The surface this nanobody covers on its target, a bacterial DUF4258 domain-containing protein, is built largely from β-strands and adjoining loops. Aromatic and aliphatic side chains lie exposed there, alongside several lysines and arginines.

Target sequence: MENDKRVRLFVDSAVRKELEQRRLSDEEIQRTISLSEKTGKKFVHPVTGHFLAGARQDKVTIWVEYAPREDGFDIYKAYQYRLEVFAWDLKTGNTRGD

Starting nanobody: QVQLVESGGGPVEAGGSLRLSCAASGRISDNYLLAWFRQAPGKEREFLSVLMWSGGMYSIADSVKGRFTMSRDPAKITVYLQMNGLKPEDTAVYYCAAREPVDIEYIDDPDAYYDWGQGTQVTVSS

Predicted structure:
């Protein structure tokens, strides 16, 4: 079980370049996908069937668009969504940001 | 903030279909999540589905997967809940809700949504 947490990522050169520019590591992407696969909480693209996983890490949410393959995942896009002040305090009903 | 107006509810016979609409207005960013919840009498609000406005990606709760689908019309700034194979236990007030995405962990938590519609009643007779 723990040995398969290192899911293989298949990333073409253009996507790899974008990930490096965003400073997104393979570990962050792997963790994000693993959480969504374990919980079943993921979005589905209505045309391509690609999945979108998300995982919060402190004040940033990492979003990863991926699709399963034989022994890993194809990565199509990943980005950070920086939380506004209000977003970090969802359960308290604090002021929303615009 | 976003104003939300649901429509399309009403009485329907068991096995029937309804399409609910939620028209949104105000400030909508590409990252907004639009969700459907329902609340049966004496019960807590139940998550049904959520759609990320950009690209129209969606997620459906397991309890209604296969019967309910979610979609959007970007021109009308509207999301839809298509409900097929309706059962008496689907009787509830159906609510549309909206929020900025934080992470995927809280997409099914009604306390995580800030903007709500007034609700539309669905009543399924046997």
């Amino acid at each position: 079980m723990e040995n398969d947490k290192r899911v293989r990522l298949f990333v073409d050169s253009a996507v790899r370049k974008e990930l490096e520019q965003r400073r997104l590591s393979d570990e962050e992407i792997q963790r994000t996908i693993s959480l969504s696969e374990k919980t079943g909480k993921k979005f589905v693209h209505p045309v391509t069937g690609h999945f979108l996983a998300g995982a919060r890490q402190d004040k940033v949410t990492i979003w990863v668009e991926y699709a399963p393959r034989e022994d890993g995942f194809d990565i199509y896009k990943a980005y950070q969504y920086r939380l506004e002040v209000f977003a970090w305090d969802l359960k308290t009903g604090n002021t929303r940001g615009d | 903030q976003v104003q939300l107006v649901e429509s399309g509810g009403g009485p329907v016979e068991a096995g029937g279909s309804l399409r609910l609409s939620c028209a949104a207005s105000g400030r909508i960013s590409d990252n907004y999540l639009l969700a459907w919840f329902r609340q049966a009498p004496g019960k807590e609000r139940e998550f049904l589905s959520v759609l990320m406005w950009s690209g129209g990606m969606y997620s459906i709760a397991d309890s209604v997967k296969g019967r309910f689908t979610m979609s959007r019309d970007p021109a009308k700034i509207t999301v839809y809940l298509q409900m097929n194979g309706l059962k008496p236990e689907d009787t509830a007030v159906y609510y549309c809700a909206a929020r900025e995405p934080v992470d995927i962990e809280y997409i099914d938590d009604p306390d995580a949504y800030y903007d709500w519609g007034q609700g539309t009643q669905v009543t399924v007779s046997s």

Residues are numbered sequentially along each chain, not by an antibody scheme. All structures and outcomes here are computed rather than measured, so real binding may differ.

At the start, the binder's CDR1 and CDR2 loops gather around target Phe43, while CDR3 reaches target residues including Lys41, Arg56 and Tyr81. Each trial edits the incumbent, the best design so far, which is replaced only if predicted affinity rises.

## Trial 1: L33S and G56V

Binder Leu33, in CDR1, rests against target Phe43, and Gly56, in CDR2, grazes target Pro46. With L33S and G56V, predicted affinity falls, and no reliable binding pose emerges. Serine may give up a useful hydrophobic contact, or valine may strain a backbone suited to glycine. Neither edit is kept.

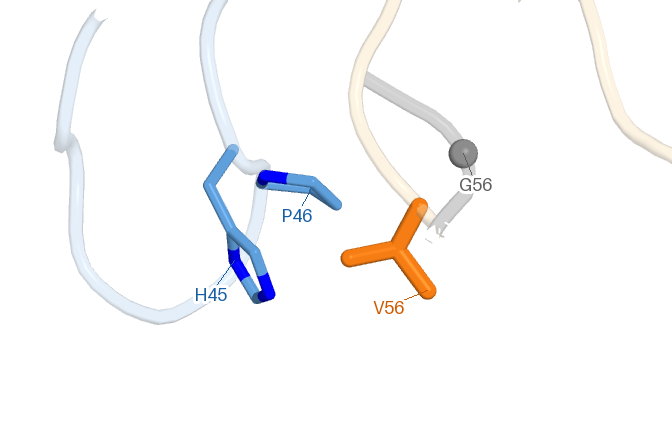
G56V near target His45 and Pro46, with the old side chain gray, the new one orange and target residues blue. Throughout, dashed lines are the polar contacts of just the one model drawn; the text goes by what most predictions agree on, which may be fewer bonds.

## Trial 2: I104T

I104T changes a CDR3 isoleucine that lies against target Lys41, Lys42, Phe43 and Gly54. Predicted affinity rises, making this design the incumbent. Thr104 hydrogen-bonds to the backbone of target Lys41 and Gly54, adds a backbone-to-backbone bond with Gly54, and contacts Phe43, Ala53 and Trp63. Threonine probably suits this site because it keeps isoleucine's branched shape while offering a hydroxyl to polar backbone groups.

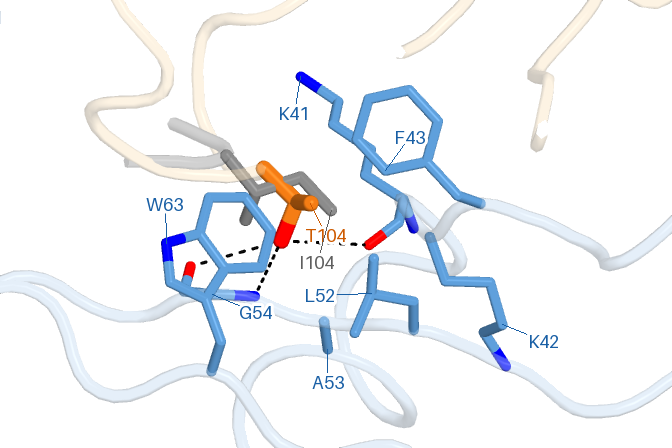
I104T among target Lys41, Phe43, Ala53, Gly54 and Trp63.

## Trial 3: P101N

Binder Pro101, in CDR3, sits against target Trp63 and Tyr81. P101N brings a rise in predicted affinity and is carried forward. Asn101 retains only the Trp63 contact, but binder Asn31 gains a hydrogen bond to target Tyr81, and binder Asp103 settles against target Arg56. Removing proline's ring may let the loop fit better.

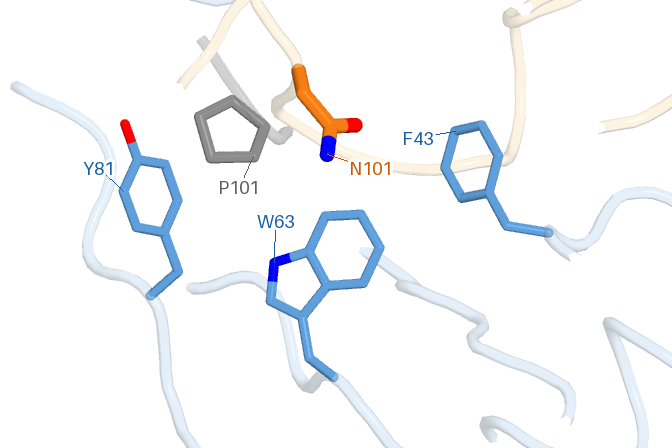
P101N beside target Phe43, Trp63 and Tyr81.

## Trial 4: R99G

R99G removes a CDR3 side chain that only brushes target Thr92. Predicted affinity falls, so the arginine stays. Gly99 has no stable target contact, binder Asp103 loses its salt bridge to target Arg56, and binder Thr104 loses its bond to target Lys41. Arg99 may therefore support the loop's shape, which flexible glycine would loosen.

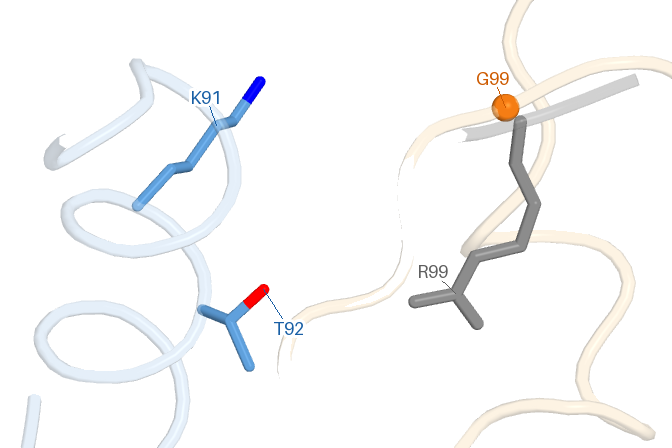
R99G near target Lys91 and Thr92.

## Trial 5: Y58V and D108E

Binder Tyr58, in CDR2, pairs its backbone with target Val44 and lies against Val44 and Pro46. Binder Asp108, in CDR3, forms a salt bridge with target Lys41. Together, Y58V and D108E lower predicted affinity and are discarded. Val58 keeps the backbone bond but loses the packing, while Glu108 touches the lysine without bridging to it. Either edit could be responsible.

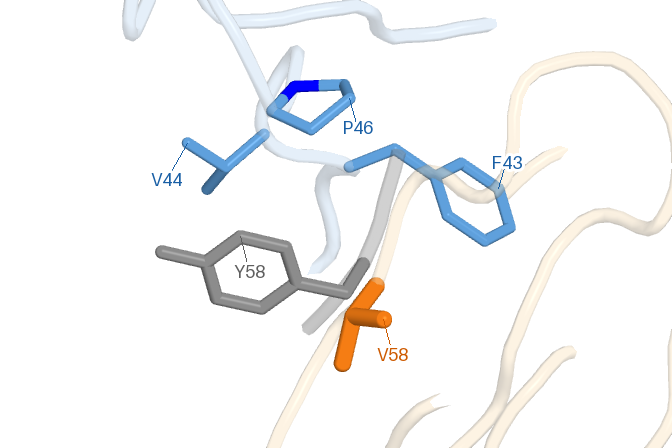
Y58V beside target Phe43, Val44 and Pro46.

## Trial 6: E105I

E105I replaces a CDR3 glutamate that touches target Leu35 and Ala55 and bonds through its backbone to target Lys41. Predicted affinity holds steady, and the incumbent stands. Ile105 preserves the Leu35 contact and the backbone bond, suggesting that the charge here contributes little.

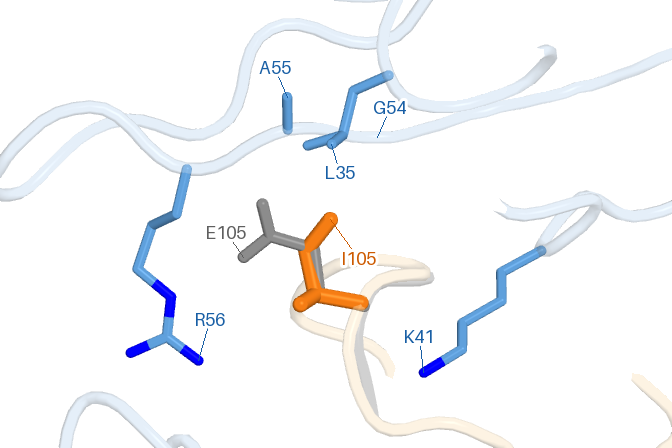
E105I among target Leu35, Lys41, Ala55 and Arg56.

## Trial 7: L33I and D103N

Binder Leu33 contacts target Phe43, and binder Asp103, in CDR3, makes the salt bridge to target Arg56. L33I with D103N leaves predicted affinity about level, and neither is adopted. Ile33 still meets Phe43, whereas Asn103 only skims nearby target residues. The salt bridge appears dispensable when a similarly sized polar residue takes over, although the other edit could mask a cost.

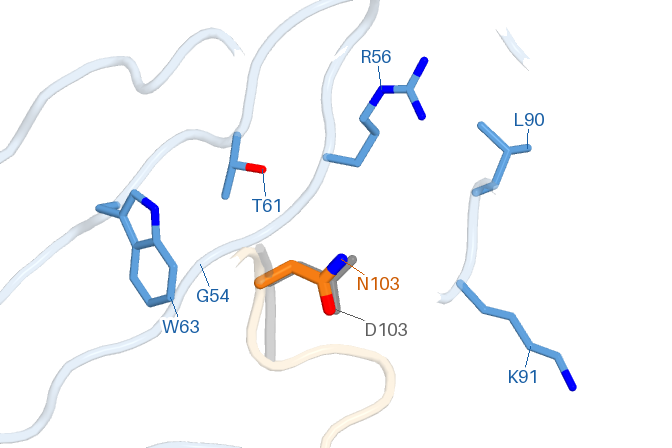
D103N near target Gly54, Arg56, Thr61 and Trp63.

## Trial 8: Y58H

Y58H exchanges the binder tyrosine covering target Val44 and Pro46 for a smaller, more polar ring. The result is a fall in predicted affinity, so Tyr58 remains. His58 keeps the backbone pairing and adds a hydrogen bond to Val44, yet packs against neither residue. Binder Asp103 also loses target Arg56. Since valine lost the same packing, tyrosine's broad ring is probably what this patch favors.

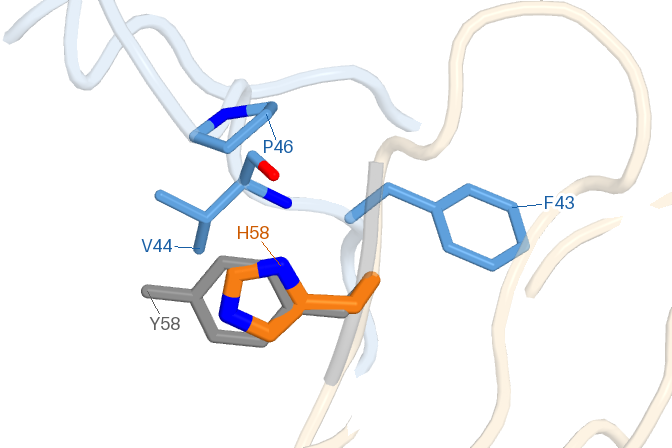
Y58H beside target Phe43, Val44 and Pro46.

## Trial 9: E100D

Binder Glu100, in CDR3, has no persistent target contact in the incumbent. Shortening it with E100D makes little difference to predicted affinity, and the edit is dropped. Asp100 just reaches target Asn94, consistent with a conservative change at a peripheral position.

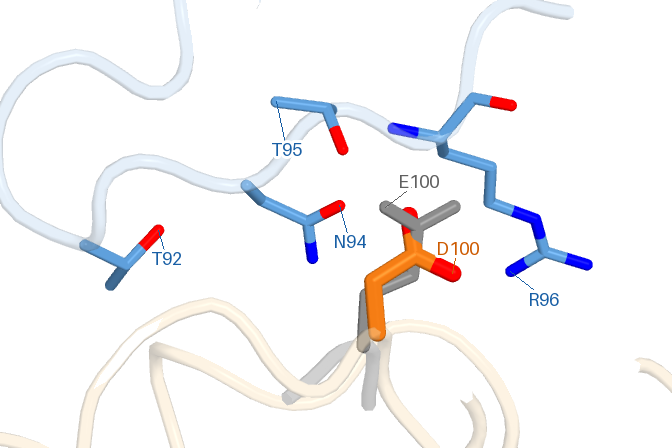
E100D near target Thr92, Asn94, Thr95 and Arg96.

## Trial 10: V102S

V102S alters a CDR3 valine that touches target Leu83 and Gly93 and bonds through its backbone to target Thr61. Predicted affinity is essentially unchanged, leaving the incumbent in place. Ser102 retains both the bond and the Leu83 contact, so the backbone may matter more here than side-chain hydrophobicity.

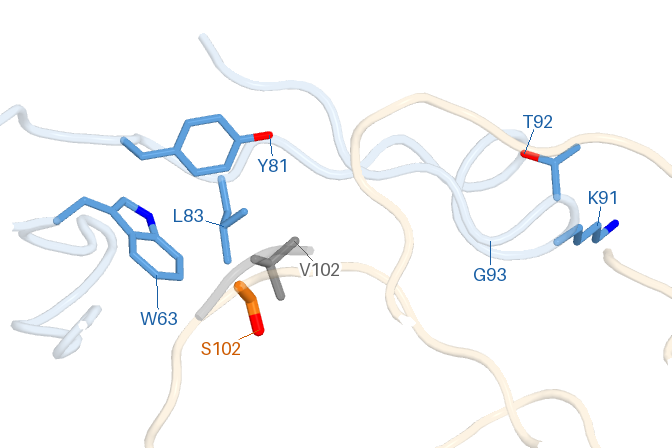
V102S among target Trp63, Tyr81, Leu83 and Gly93.

## Trial 11: V102P and D103F

Binder Val102 holds the backbone bond to target Thr61, and neighboring Asp103 pairs with target Arg56. With V102P and D103F, predicted affinity falls sharply, and both are rejected. Pro102 loses its bond and meets target Trp63, Phe103 lies against target Leu90, and binder Thr104 loses its bond to target Lys41. Proline's rigidity, phenylalanine's bulk or both may distort the loop.

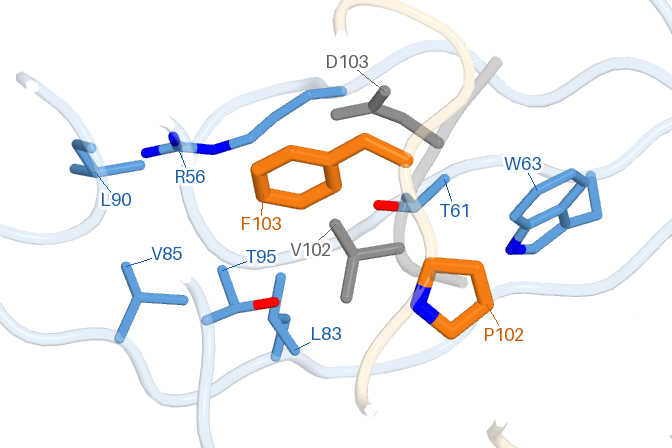
V102P and D103F near target Arg56, Thr61, Trp63 and Leu90.

## Trial 12: S59V and Y114V

Binder Ser59, in CDR2, hydrogen-bonds to the backbone of target Lys42, while Tyr114, in CDR3, lightly touches target Asn94. A large fall in predicted affinity follows S59V and Y114V, so the incumbent stays. Val59 trades the hydrogen bond for contact with target Phe43, and Val114 makes no lasting contact. Binder Val50 and Tyr58 also lose their packing. Disruption of CDR2 is a plausible cause, but Y114V may contribute.

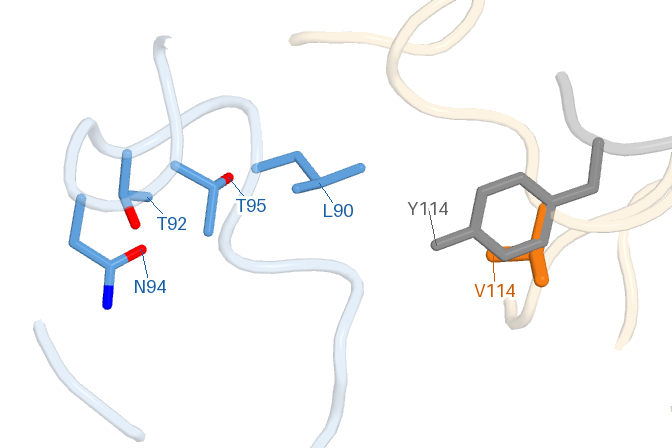
Y114V near target Leu90, Thr92, Asn94 and Thr95.

## Trial 13: L34M and T104P

L34M changes a CDR1 residue with no regular target contact, and T104P replaces the binder threonine bonded to target Lys41 and Gly54. Predicted affinity falls, and neither edit survives. Met34 remains off the interface. Pro104 touches target Gly54, Ala55, Thr61 and Trp63 but makes no hydrogen bonds, and the pose shifts. Proline, lacking both a hydroxyl and a backbone NH, is the likelier cause.

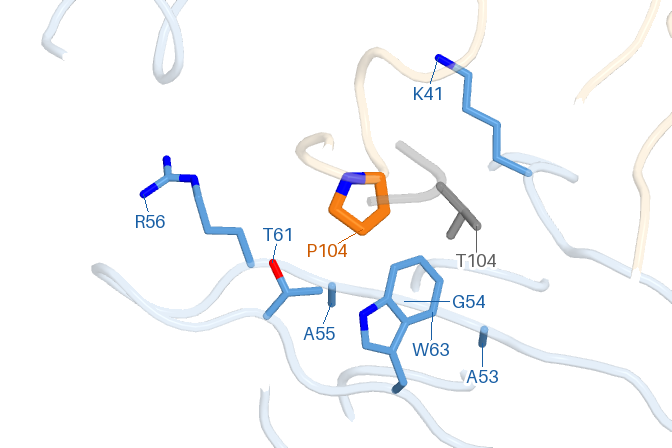
T104P among target Lys41, Gly54, Ala55, Thr61 and Trp63.

## Trial 14: D103F

D103F, now alone, replaces the binder aspartate paired with target Arg56. Predicted affinity falls steeply, and Asp103 is retained. Phe103 lies against target Arg56 and Leu83, while binder Thr104 loses its bond to target Lys41. Because asparagine was tolerated, hydrophobic bulk explains the fall better than lost charge. This edit could also account for trial 11.

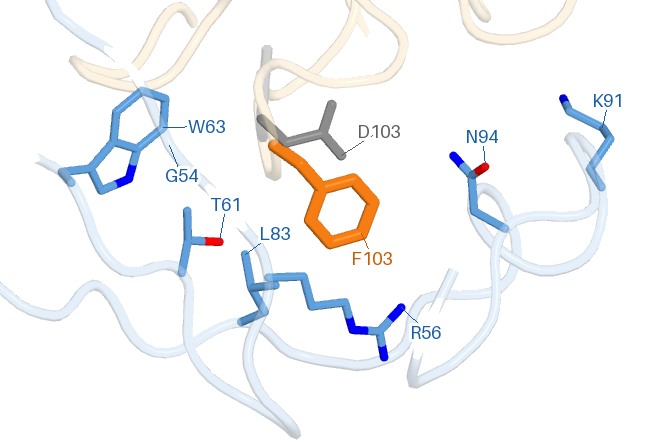
D103F among target Gly54, Arg56, Thr61 and Leu83.

## Trial 15: I107L

Binder Ile107, in CDR3, rests on target Lys41. Predicted affinity scarcely moves with I107L, which is not kept. Leu107 contacts target Phe43 instead, while binder Val50 loses that ring, so one hydrophobic contact may simply replace another.

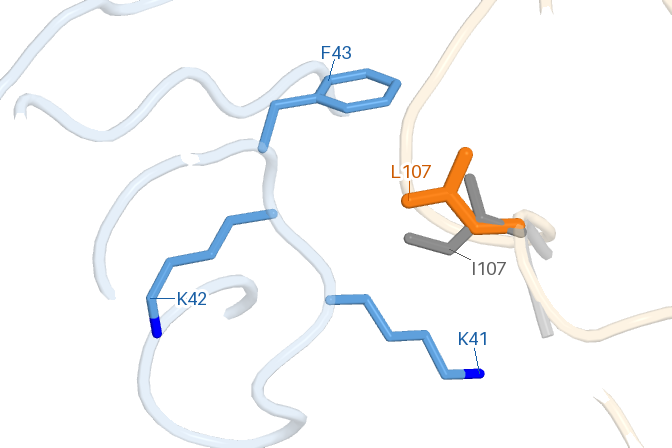
I107L beside target Lys41, Lys42 and Phe43.

## Trial 16: N101A and Y106D

In CDR3, binder Asn101 touches target Trp63, and Tyr106 leans on target Lys91. Combining N101A and Y106D makes predicted affinity fall, and the pair is set aside. Ala101 still meets Trp63, but Asp106 has no stable contact, despite a charge complementary to lysine. Losing the tyrosine ring may be the cost, though the alanine cannot be excluded.

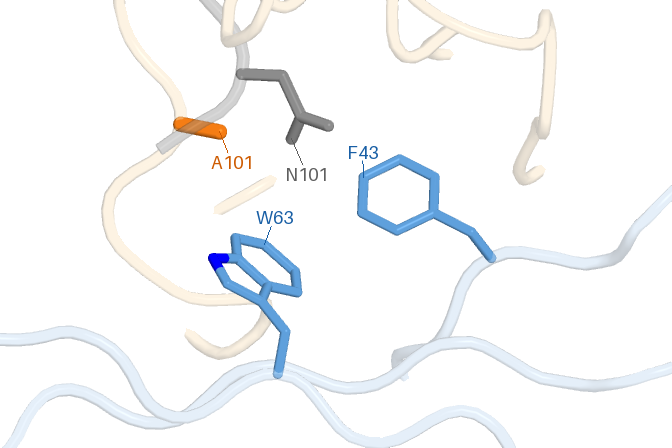
N101A beside target Phe43 and Trp63.

## Trial 17: M52I and D103Y

Binder Met52, in CDR2, spans target Phe43 and Leu52, while binder Asp103 pairs with target Arg56. Under M52I and D103Y, predicted affinity falls, and the incumbent holds. Ile52 reaches only Phe43. Tyr103 hydrogen-bonds to Arg56, but the pose shifts and binder Val102 loses its bond to target Thr61. This fits a poor tolerance for rings at binder position 103, although M52I may share the blame.

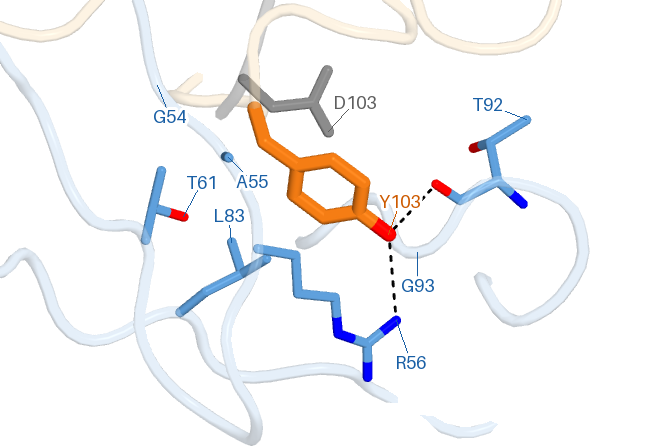
D103Y near target Arg56, Thr61, Leu83 and Gly93.

## Trial 18: E105D and D108F

Binder Glu105 touches target Leu35 and Ala55 and bonds through its backbone to target Lys41, which also forms a salt bridge with binder Asp108. With E105D and D108F, predicted affinity rises, and both edits enter the incumbent. Asp105 keeps the backbone bond and hydrogen-bonds to the backbone of target Arg56. Phe108 gives up the salt bridge to lie against target Gly40 and Lys41, and binder Ile107 gains contact with target Phe43. A ring against lysine's hydrocarbon stem may outweigh an exposed ion pair, but neither edit is tested alone.

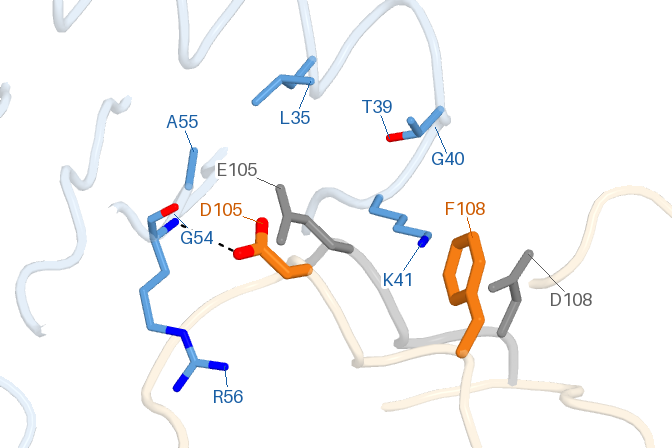
E105D and D108F among target Leu35, Gly40, Lys41 and Arg56.

## What the target favors

The best design comes from trial 18 and carries P101N, I104T, E105D and D108F, all in CDR3. Its predicted affinity is far above that of the starting nanobody, and its interface is modelled with confidence.

Final nanobody: QVQLVESGGGPVEAGGSLRLSCAASGRISDNYLLAWFRQAPGKEREFLSVLMWSGGMYSIADSVKGRFTMSRDPAKITVYLQMNGLKPEDTAVYYCAARENVDTDYIFDPDAYYDWGQGTQVTVSS

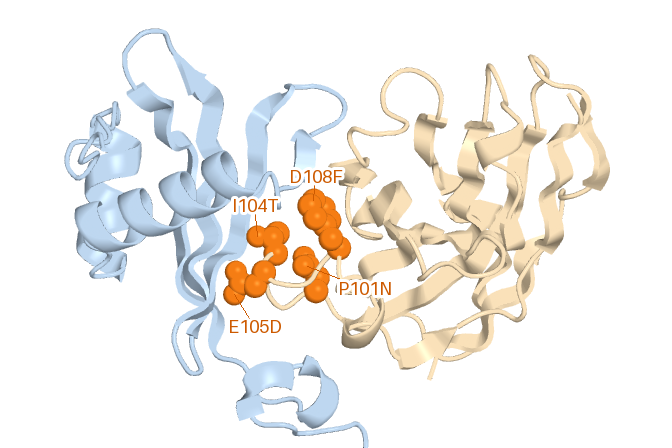
The final complex, with the target pale blue, the binder pale orange and side chains that differ from the start as orange spheres.

The predictions favor hydrophobic cover for target Phe43, supplied by binder Leu33, Val50, Met52, Met57 and Ile107, and a tyrosine at binder position 58 over target Val44 and Pro46. They also favor hydrogen bonds to the target's backbone: binder Thr104 serves Lys41 and Gly54, and binder Ser59 serves Lys42.

Within the binder's CDR3, the preferred pattern is asparagine rather than proline at 101, an intact backbone bond from 102 to target Thr61, and a small polar residue at 103. Aspartate at 105 and phenylalanine at 108 are favored as a pair, and Tyr106 seems worth keeping against target Lys91. Individual salt bridges appear less important than fit.

The predictions argue against aromatic rings at binder position 103, glycine at 99, smaller residues at 58 and, on evidence from paired edits, proline at 104 or valine at 59.